# Recognizing a strand surface on a CARDB domain-containing protein

An exposed β-sheet poses a mixed chemical problem. Charged, hydroxyl-bearing and nonpolar side chains stand close together, and a partner must cover the nonpolar ones while compensating any polar group it deprives of water. The site in this case, on a CARDB domain-containing protein from Thermaceae, was of this kind, with arginines interspersed among serine, threonine, valine and leucine.

Target sequence: MRILHVCTGVMLMATSGLALQSPYHLKVLSWSCQLSPRDAWVRGTVRNIGDRPLQDVRASARVLGRGLRVATNSAPIRARILRPGETASFSVRVPTYFDSKRRCELGFRNPALIQIASLIPDPR

Starting sequence of the helical, 68-residue minibinder: QAELEFIFANLGALSMLLGNDEAFRQMLSSPKGKKQAELILRFLKNSADEEERRLYRRFVRKYRRILR

A model of the two together, with the target as the first chain:
Amino acid sequence: MRILHVCTGVMLMATSGLALQSPYHLKVLSWSCQLSPRDAWVRGTVRNIGDRPLQDVRASARVLGRGLRVATNSAPIRARILRPGETASFSVRVPTYFDSKRRCELGFRNPALIQIASLIPDPR
Amino acid sequence: QAELEFIFANLGALSMLLGNDEAFRQMLSSPKGKKQAELILRFLKNSADEEERRLYRRFVRKYRRILR
């Protein structure tokens, strides 16, 4: 069994037909991306909207530039354990080596680098 | 853009593969699997994210042990 193919296919198919159920565990309340010549700072707050505590959540940020240039970094959110209903802040510095910064993207992962399903609005 | 979304969607699966020698060997036995691994490794090697660089080092270490 090819793990990469199975995981990708199953996840996409399972979410396409379920209009009334949300698989999301996190909801970002607000976030921003401050771009500067040497880096970007991705900051915001996130809430656990699931029914289980989440441990060691990391905010993962990407900065996309021209010509498929990308820089990434991650940092722990400011709560070791984020319980249902709780919020925590995050701040991620992404060093960049390119001047043509276009936009920032945000995501969340556990320590195993598995993405945590999250509702992420446009940045402010 | 499609390549980046593929990489990011599959880092967790890759991390789990490093704990399973048979699955790891099986992924690398196909041309598609080898090409996908090379793409992901190239990205991980140069990442500013220490967690991603750690995954790179774990992958390379296992690759060398299993295929040598």

All structures and effects on binding described here were inferred by computation, not observed.

In binder helix 1, L4 lay against target V70, E5 formed a salt bridge with target R62, and F8 covered target R62 and T72. F43, in binder helix 3, met target V70 and T72, while the following loop and helix 4 brought acidic residues toward target R58 and R109. Each step was compared with the parent sequence, the best design up to that point.

## Step 1: G33Q + E52L + V60R

With G33Q + E52L + V60R, predicted binding was greatly reduced. Binder E52, in helix 4, had made a hydrogen bond to target T72 and a salt bridge to R109, whereas binder G33 and V60 had no persistent contacts. The variant could not be placed reliably, and the loss could not be assigned to one substitution. The parent sequence was retained.

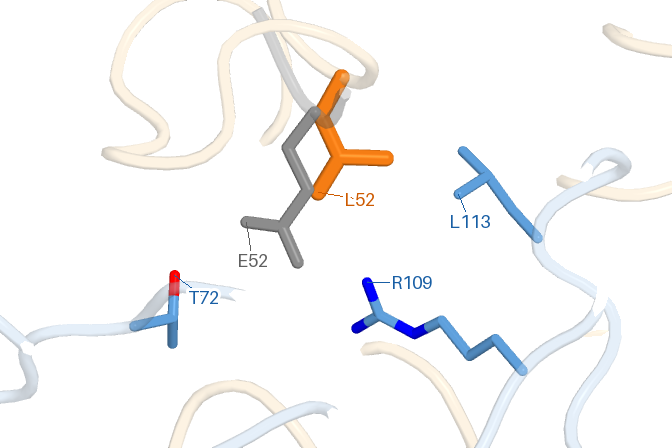
E52L is overlaid on the parent pose near target T72, R109 and L113, with the old side chain gray, the new one orange and target residues blue. In every panel, a dashed line is a polar contact in that particular model; the text counts only contacts that most of the models share.

## Step 2: A2E + A9G + Y63E

A2E + A9G + Y63E was predicted to be beneficial and became the parent sequence. Binder position 9, in helix 1, grazed target Q115 both before and after, and positions 2 and 63 remained without lasting contacts. The contacts therefore did not explain the gain, although added negative charge may have suited an arginine-rich site.

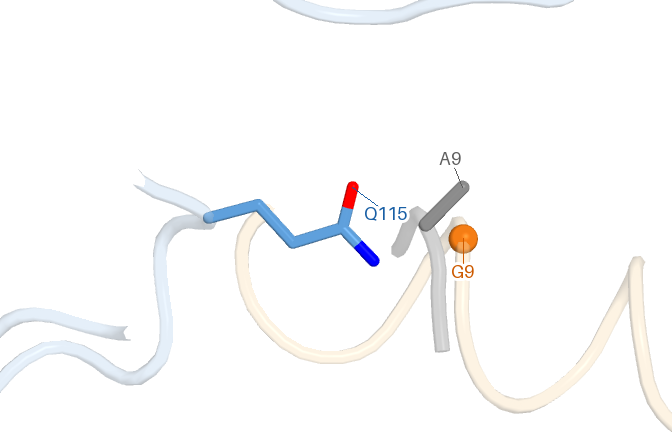
Binder substitution A9G is shown beside target Q115.

## Step 3: G12L + D49T

G12L + D49T came out far behind in the prediction and was dropped. Binder G12, in helix 1, had shared a main-chain hydrogen bond with target L113. Binder D49, in the loop, had rested against target N73 and S74, hydrogen-bonding to S74 and pairing with R109. No dependable complex emerged, possibly because leucine obstructed the backbone approach or threonine lacked the charge.

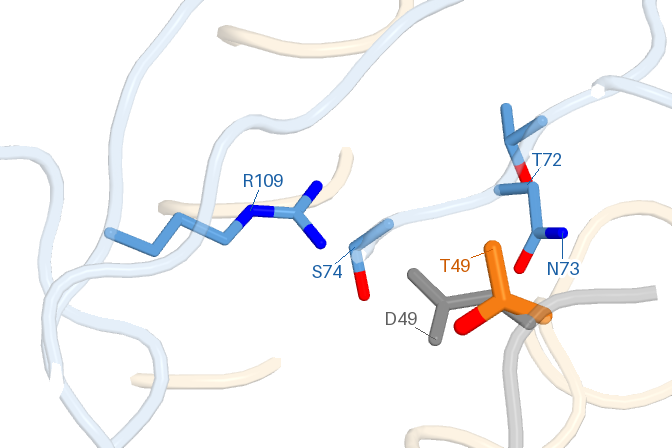
D49T is overlaid on the parent pose beside target T72, N73, S74 and R109.

## Step 4: G12W + A48D + E52Y

G12W + A48D + E52Y was expected to reduce affinity sharply and was not kept. It put a bulky ring at the backbone contact with target L113, a charge where binder A48 had met target P95, and a neutral residue in place of a partner of target R109. Any of these could have accounted for the variant's uncertain placement.

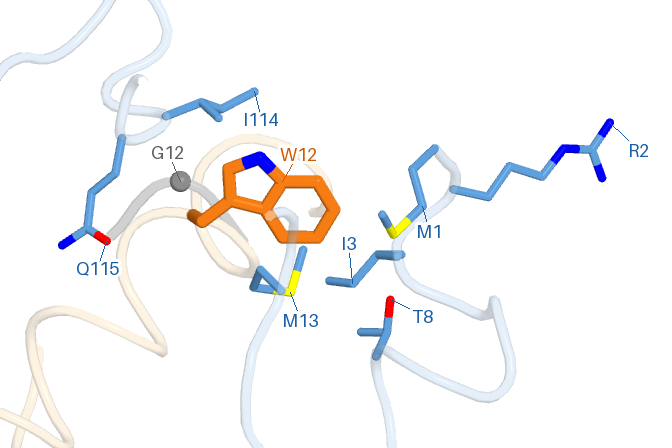
G12W is superimposed on the parent pose, with target residues including I3, I114 and Q115.

## Step 5: A48M + D49T + E51F

By the model, A48M + D49T + E51F was much less likely to bind, so the parent sequence stood. The original residues had touched target P95, S74 and R58, respectively, but their replacements gave no trustworthy arrangement. Removing carboxylates near target R58 and R109 was a plausible cause, though the larger methionine may also have contributed.

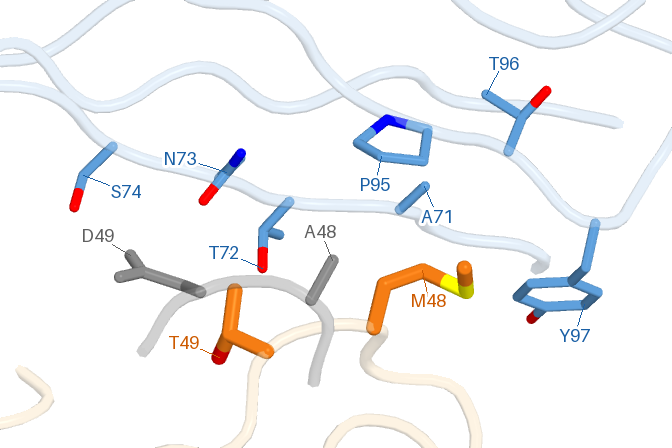
D49T and A48M are shown with target residues including N73, S74 and P95.

## Step 6: A13L + D49H + E51R

A13L + D49H + E51R was predicted to be strongly deleterious and was discarded. Binder A13 had lacked a regular partner. Histidine removed the negative charge facing target R109, and arginine brought a positive charge toward target R58. Electrostatic mismatch was a reasonable inference, but the complex was too poorly defined to confirm it.

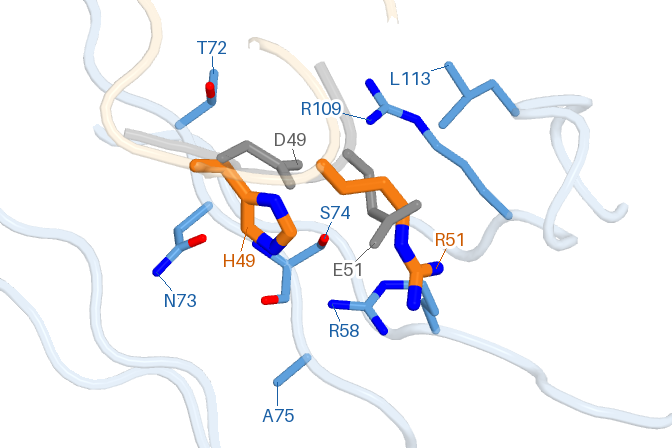
D49H and E51R are overlaid on the parent pose near target R58, S74 and R109.

## Step 7: D49N

D49N alone greatly reduced predicted binding, and aspartate was retained. Asparagine is nearly the same size and could in principle still hydrogen-bond to target S74, but it cannot form a salt bridge with R109. That so conservative a substitution left no reliable binding mode suggested that the charge of this binder loop residue mattered.

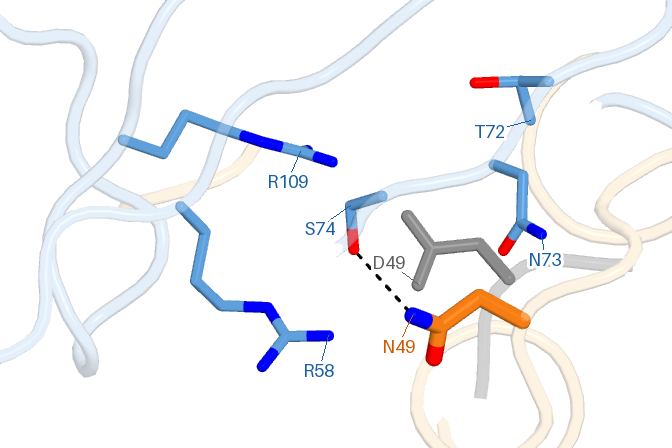
D49N is shown among target R58, T72, N73, S74 and R109.

## Step 8: S15N + G33Q

S15N + G33Q came out ahead in the prediction, and both substitutions were carried forward. In binder helix 1, N15 hydrogen-bonded to the backbone of target A112 just as serine had, while position 33 still had no steady partner. Contacts of binder F8 with target V70 and binder M16 with target I114 disappeared. The interface thus offered no clear explanation; replacing glycine may have stabilized helix 3.

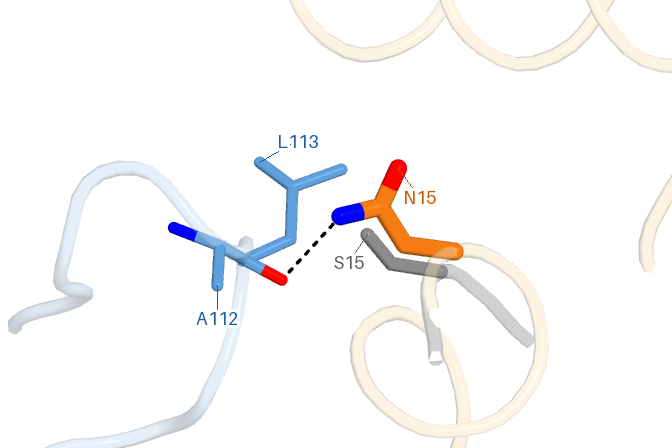
S15N is shown beside target A112 and L113.

## Step 9: E52L

E52L was expected to enhance affinity and entered the parent sequence. The binder's glutamate had formed a salt bridge with target R109, whereas leucine only brushed T72 and R109. The gains lay elsewhere: binder N15 met target L113, binder D49 hydrogen-bonded to the backbone of target S74, and binder E51 paired with target R58. Thinning a cluster of acids may have let the remaining ones settle more favorably.

Since G33Q and E52L had now both appeared in improved designs, V60R became the likeliest cause of the loss in step 1, although the backgrounds differed.

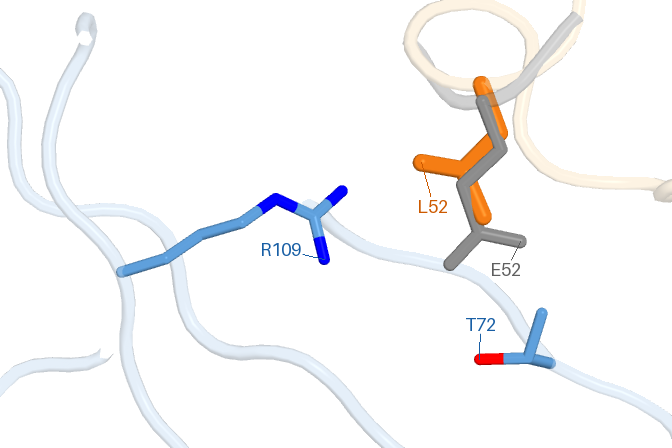
E52L is shown next to target T72 and R109.

## Step 10: E5W + G12W

E5W + G12W fell far behind in the prediction and was set aside. Binder E5 had paired with target R62, despite lying near the like-charged E105. Tryptophan there removed attraction and repulsion together, while W12 may have crowded the backbone contact with target L113. The model found no convincing placement, and the effects could not be separated.

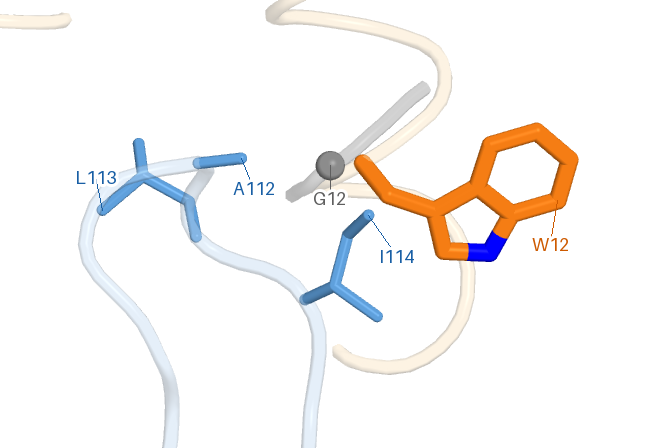
G12W is overlaid on the parent pose near target A112, L113 and I114.

## Step 11: L4F

L4F was predicted to be deleterious, so leucine stayed. The larger side chain in binder helix 1 kept the contact with target V70 and also reached L68, and binder F8 gained a backbone hydrogen bond to target Q115. However, the binder shifted on the target. Accommodating the ring may have cost more in overall fit than the added contacts returned.

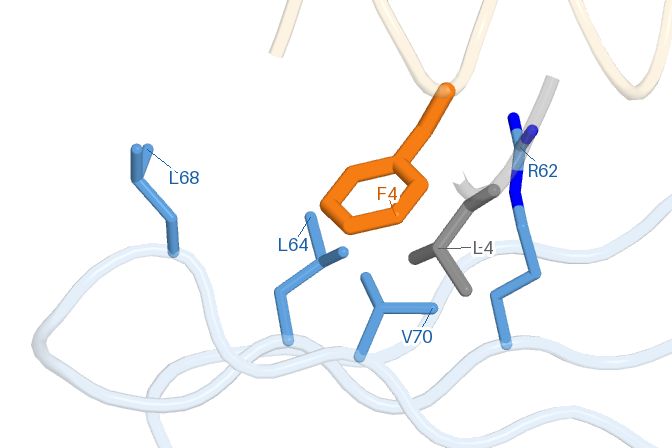
L4F is shown with target R62, L64, L68 and V70.

## Step 12: G12V + D49Y + E51Y

Predicted binding dropped steeply with G12V + D49Y + E51Y, which was not adopted. In the parent sequence, binder D49 engaged target T72, N73, S74 and R109, and binder E51 bridged target R58 and R109 while leaning on L113. Tyrosines could not reproduce those ion pairs, and valine added a branched side chain at the backbone contact. The resulting geometry was unresolved.

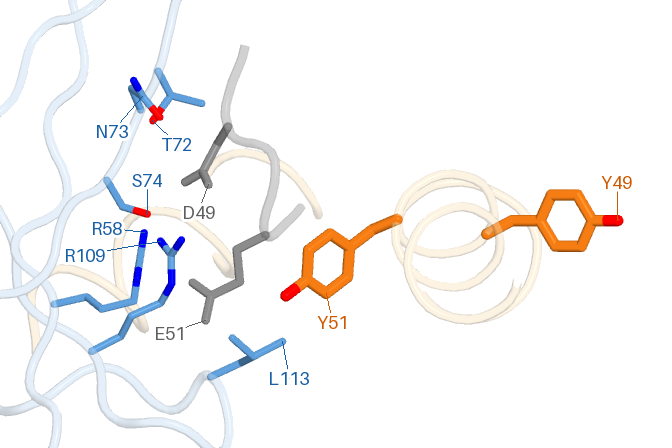
D49Y and E51Y are superimposed on the parent pose near target R58, S74, R109 and L113.

## Step 13: F8E + G12W + L52Y

F8E + G12W + L52Y was far less likely to bind, by the model, and the parent sequence remained. Binder F8 had lain across target R62 and T72, while binder L52 had made only glancing contact. Glutamate might seem a natural partner for arginine, but it lacks the ring's broad face. With W12 and Y52 also present and no credible complex, its own effect stayed unknown.

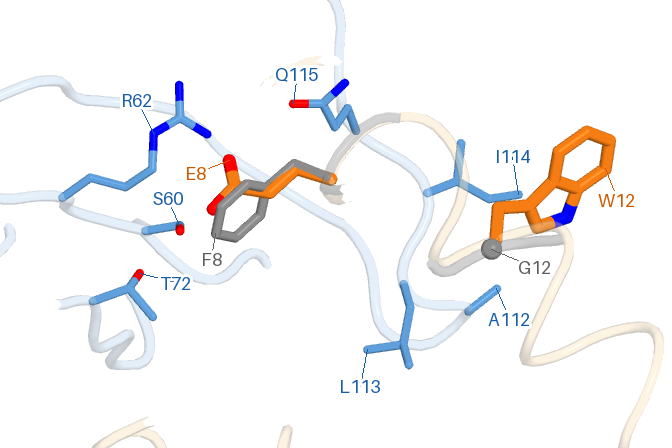
F8E and G12W are overlaid on the parent pose near target R62, T72, L113 and Q115.

## Step 14: L11W

L11W was expected to reduce affinity severely and was rejected. Binder L11, in helix 1, had only skimmed target R109 and L113, yet tryptophan left the binder without a well-defined position. A lightly contacting residue may still occupy a confined space, and the indole probably did not fit.

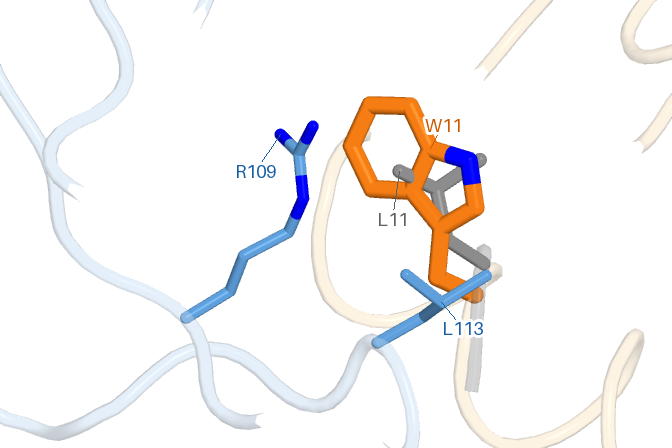
L11W is superimposed on the parent pose beside target R109 and L113.

## Step 15: F8I + M27F + A48P

The prediction placed F8I + M27F + A48P far behind, and none of it was kept. Isoleucine removed the binder's aromatic face from target R62 and T72, and proline would have constrained the loop beside target P95. Binder M27, in helix 2, had no regular target contact but could have influenced folding. No secure model of the complex distinguished these possibilities.

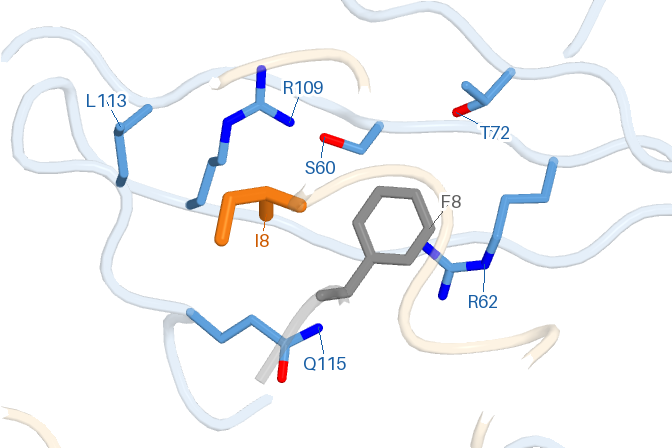
F8I is shown with target residues including S60, R62 and T72.

## Step 16: F8I + G12S

F8I + G12S was predicted to be highly deleterious, leaving the parent sequence in place. It altered both the ring covering target R62 and T72 and the glycine bonded to target L113, and the binder's orientation became uncertain. Even serine may have been too large, although losing the ring could equally have been responsible.

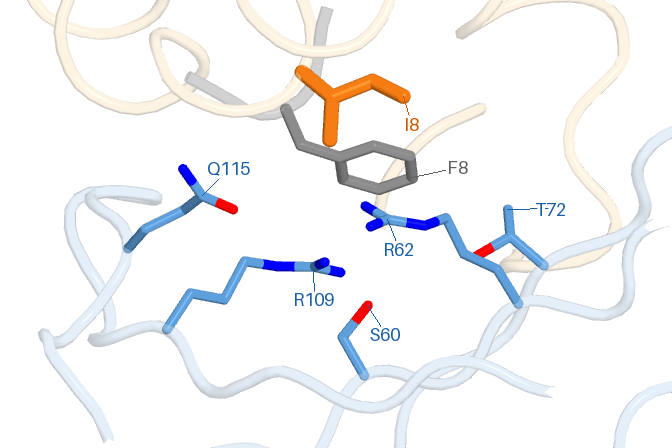
F8I is overlaid on the parent pose near target S60, R62, T72, R109 and Q115.

## Step 17: L4D + G12I

With L4D + G12I, predicted binding was much reduced, and neither substitution was retained. Aspartate put a charge where binder L4 had covered the nonpolar target V70, and isoleucine added bulk at the backbone contact with target L113. Either could have explained the absence of a reliable fit.

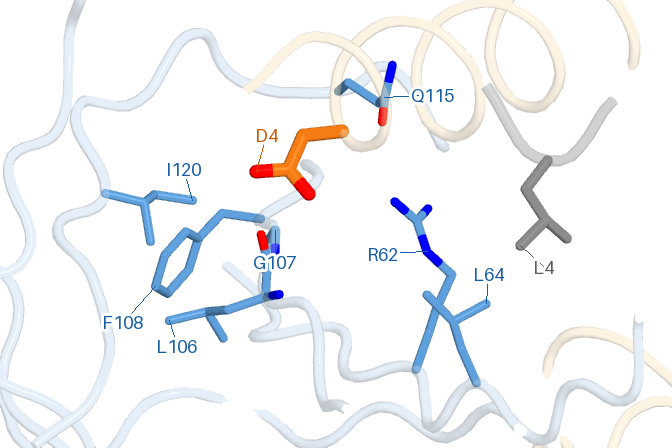
L4D is superimposed on the parent pose, with target residues including R62, L64 and F108.

## The resulting design

The best design was the one from step 9, carrying A2E + A9G + S15N + G33Q + E52L + Y63E. It came out far ahead of the start in the prediction, and its interface was modelled with confidence.

Final sequence: QEELEFIFGNLGALNMLLGNDEAFRQMLSSPKQKKQAELILRFLKNSADEELRRLYRRFVRKERRILR

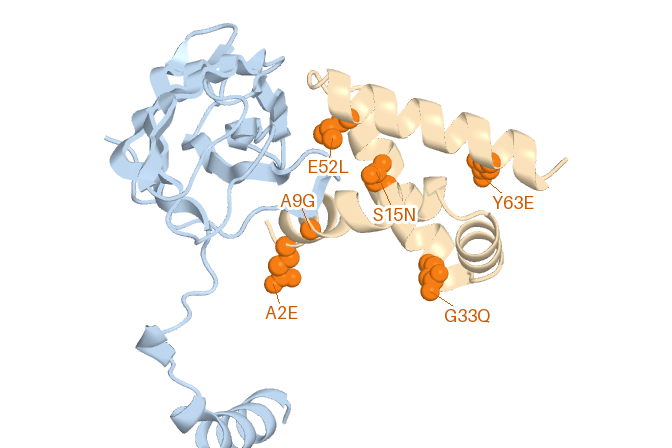
The whole final complex is shown with the target pale blue, the binder pale orange and side chains that differ from the start as orange spheres.

## What this target asks of a binder

The predictions favored a carboxylate at binder position 49, hydrogen-bonded to target S74 and paired with R109; even the corresponding amide was a poor replacement. Binder E51, facing target R58 and R109, and binder E5, facing target R62, extended this charge complementarity, though neither was tested alone. At binder position 52, leucine was preferred to another acid.

Along binder helix 1, the favored pattern was leucine at 4 against target V70, phenylalanine at 8 over target R62 and T72, and glycine at 12 against the backbone of target L113. Every variant replacing F8 or G12 fared far worse, but always with other substitutions present. Binder N15 supplied a hydrogen bond to target A112, and the small A48 met target P95. Binder F43 and L55, never varied, added nonpolar contact with target V70 and L113, respectively.

The predictions argued most directly against neutralizing binder D49 or placing larger aromatic residues at positions 4 and 11, and more tentatively against any side chain at 12 or arginine at 60. The computed gains came from substitutions at the margins of the interface or away from it, with the central residues preserved.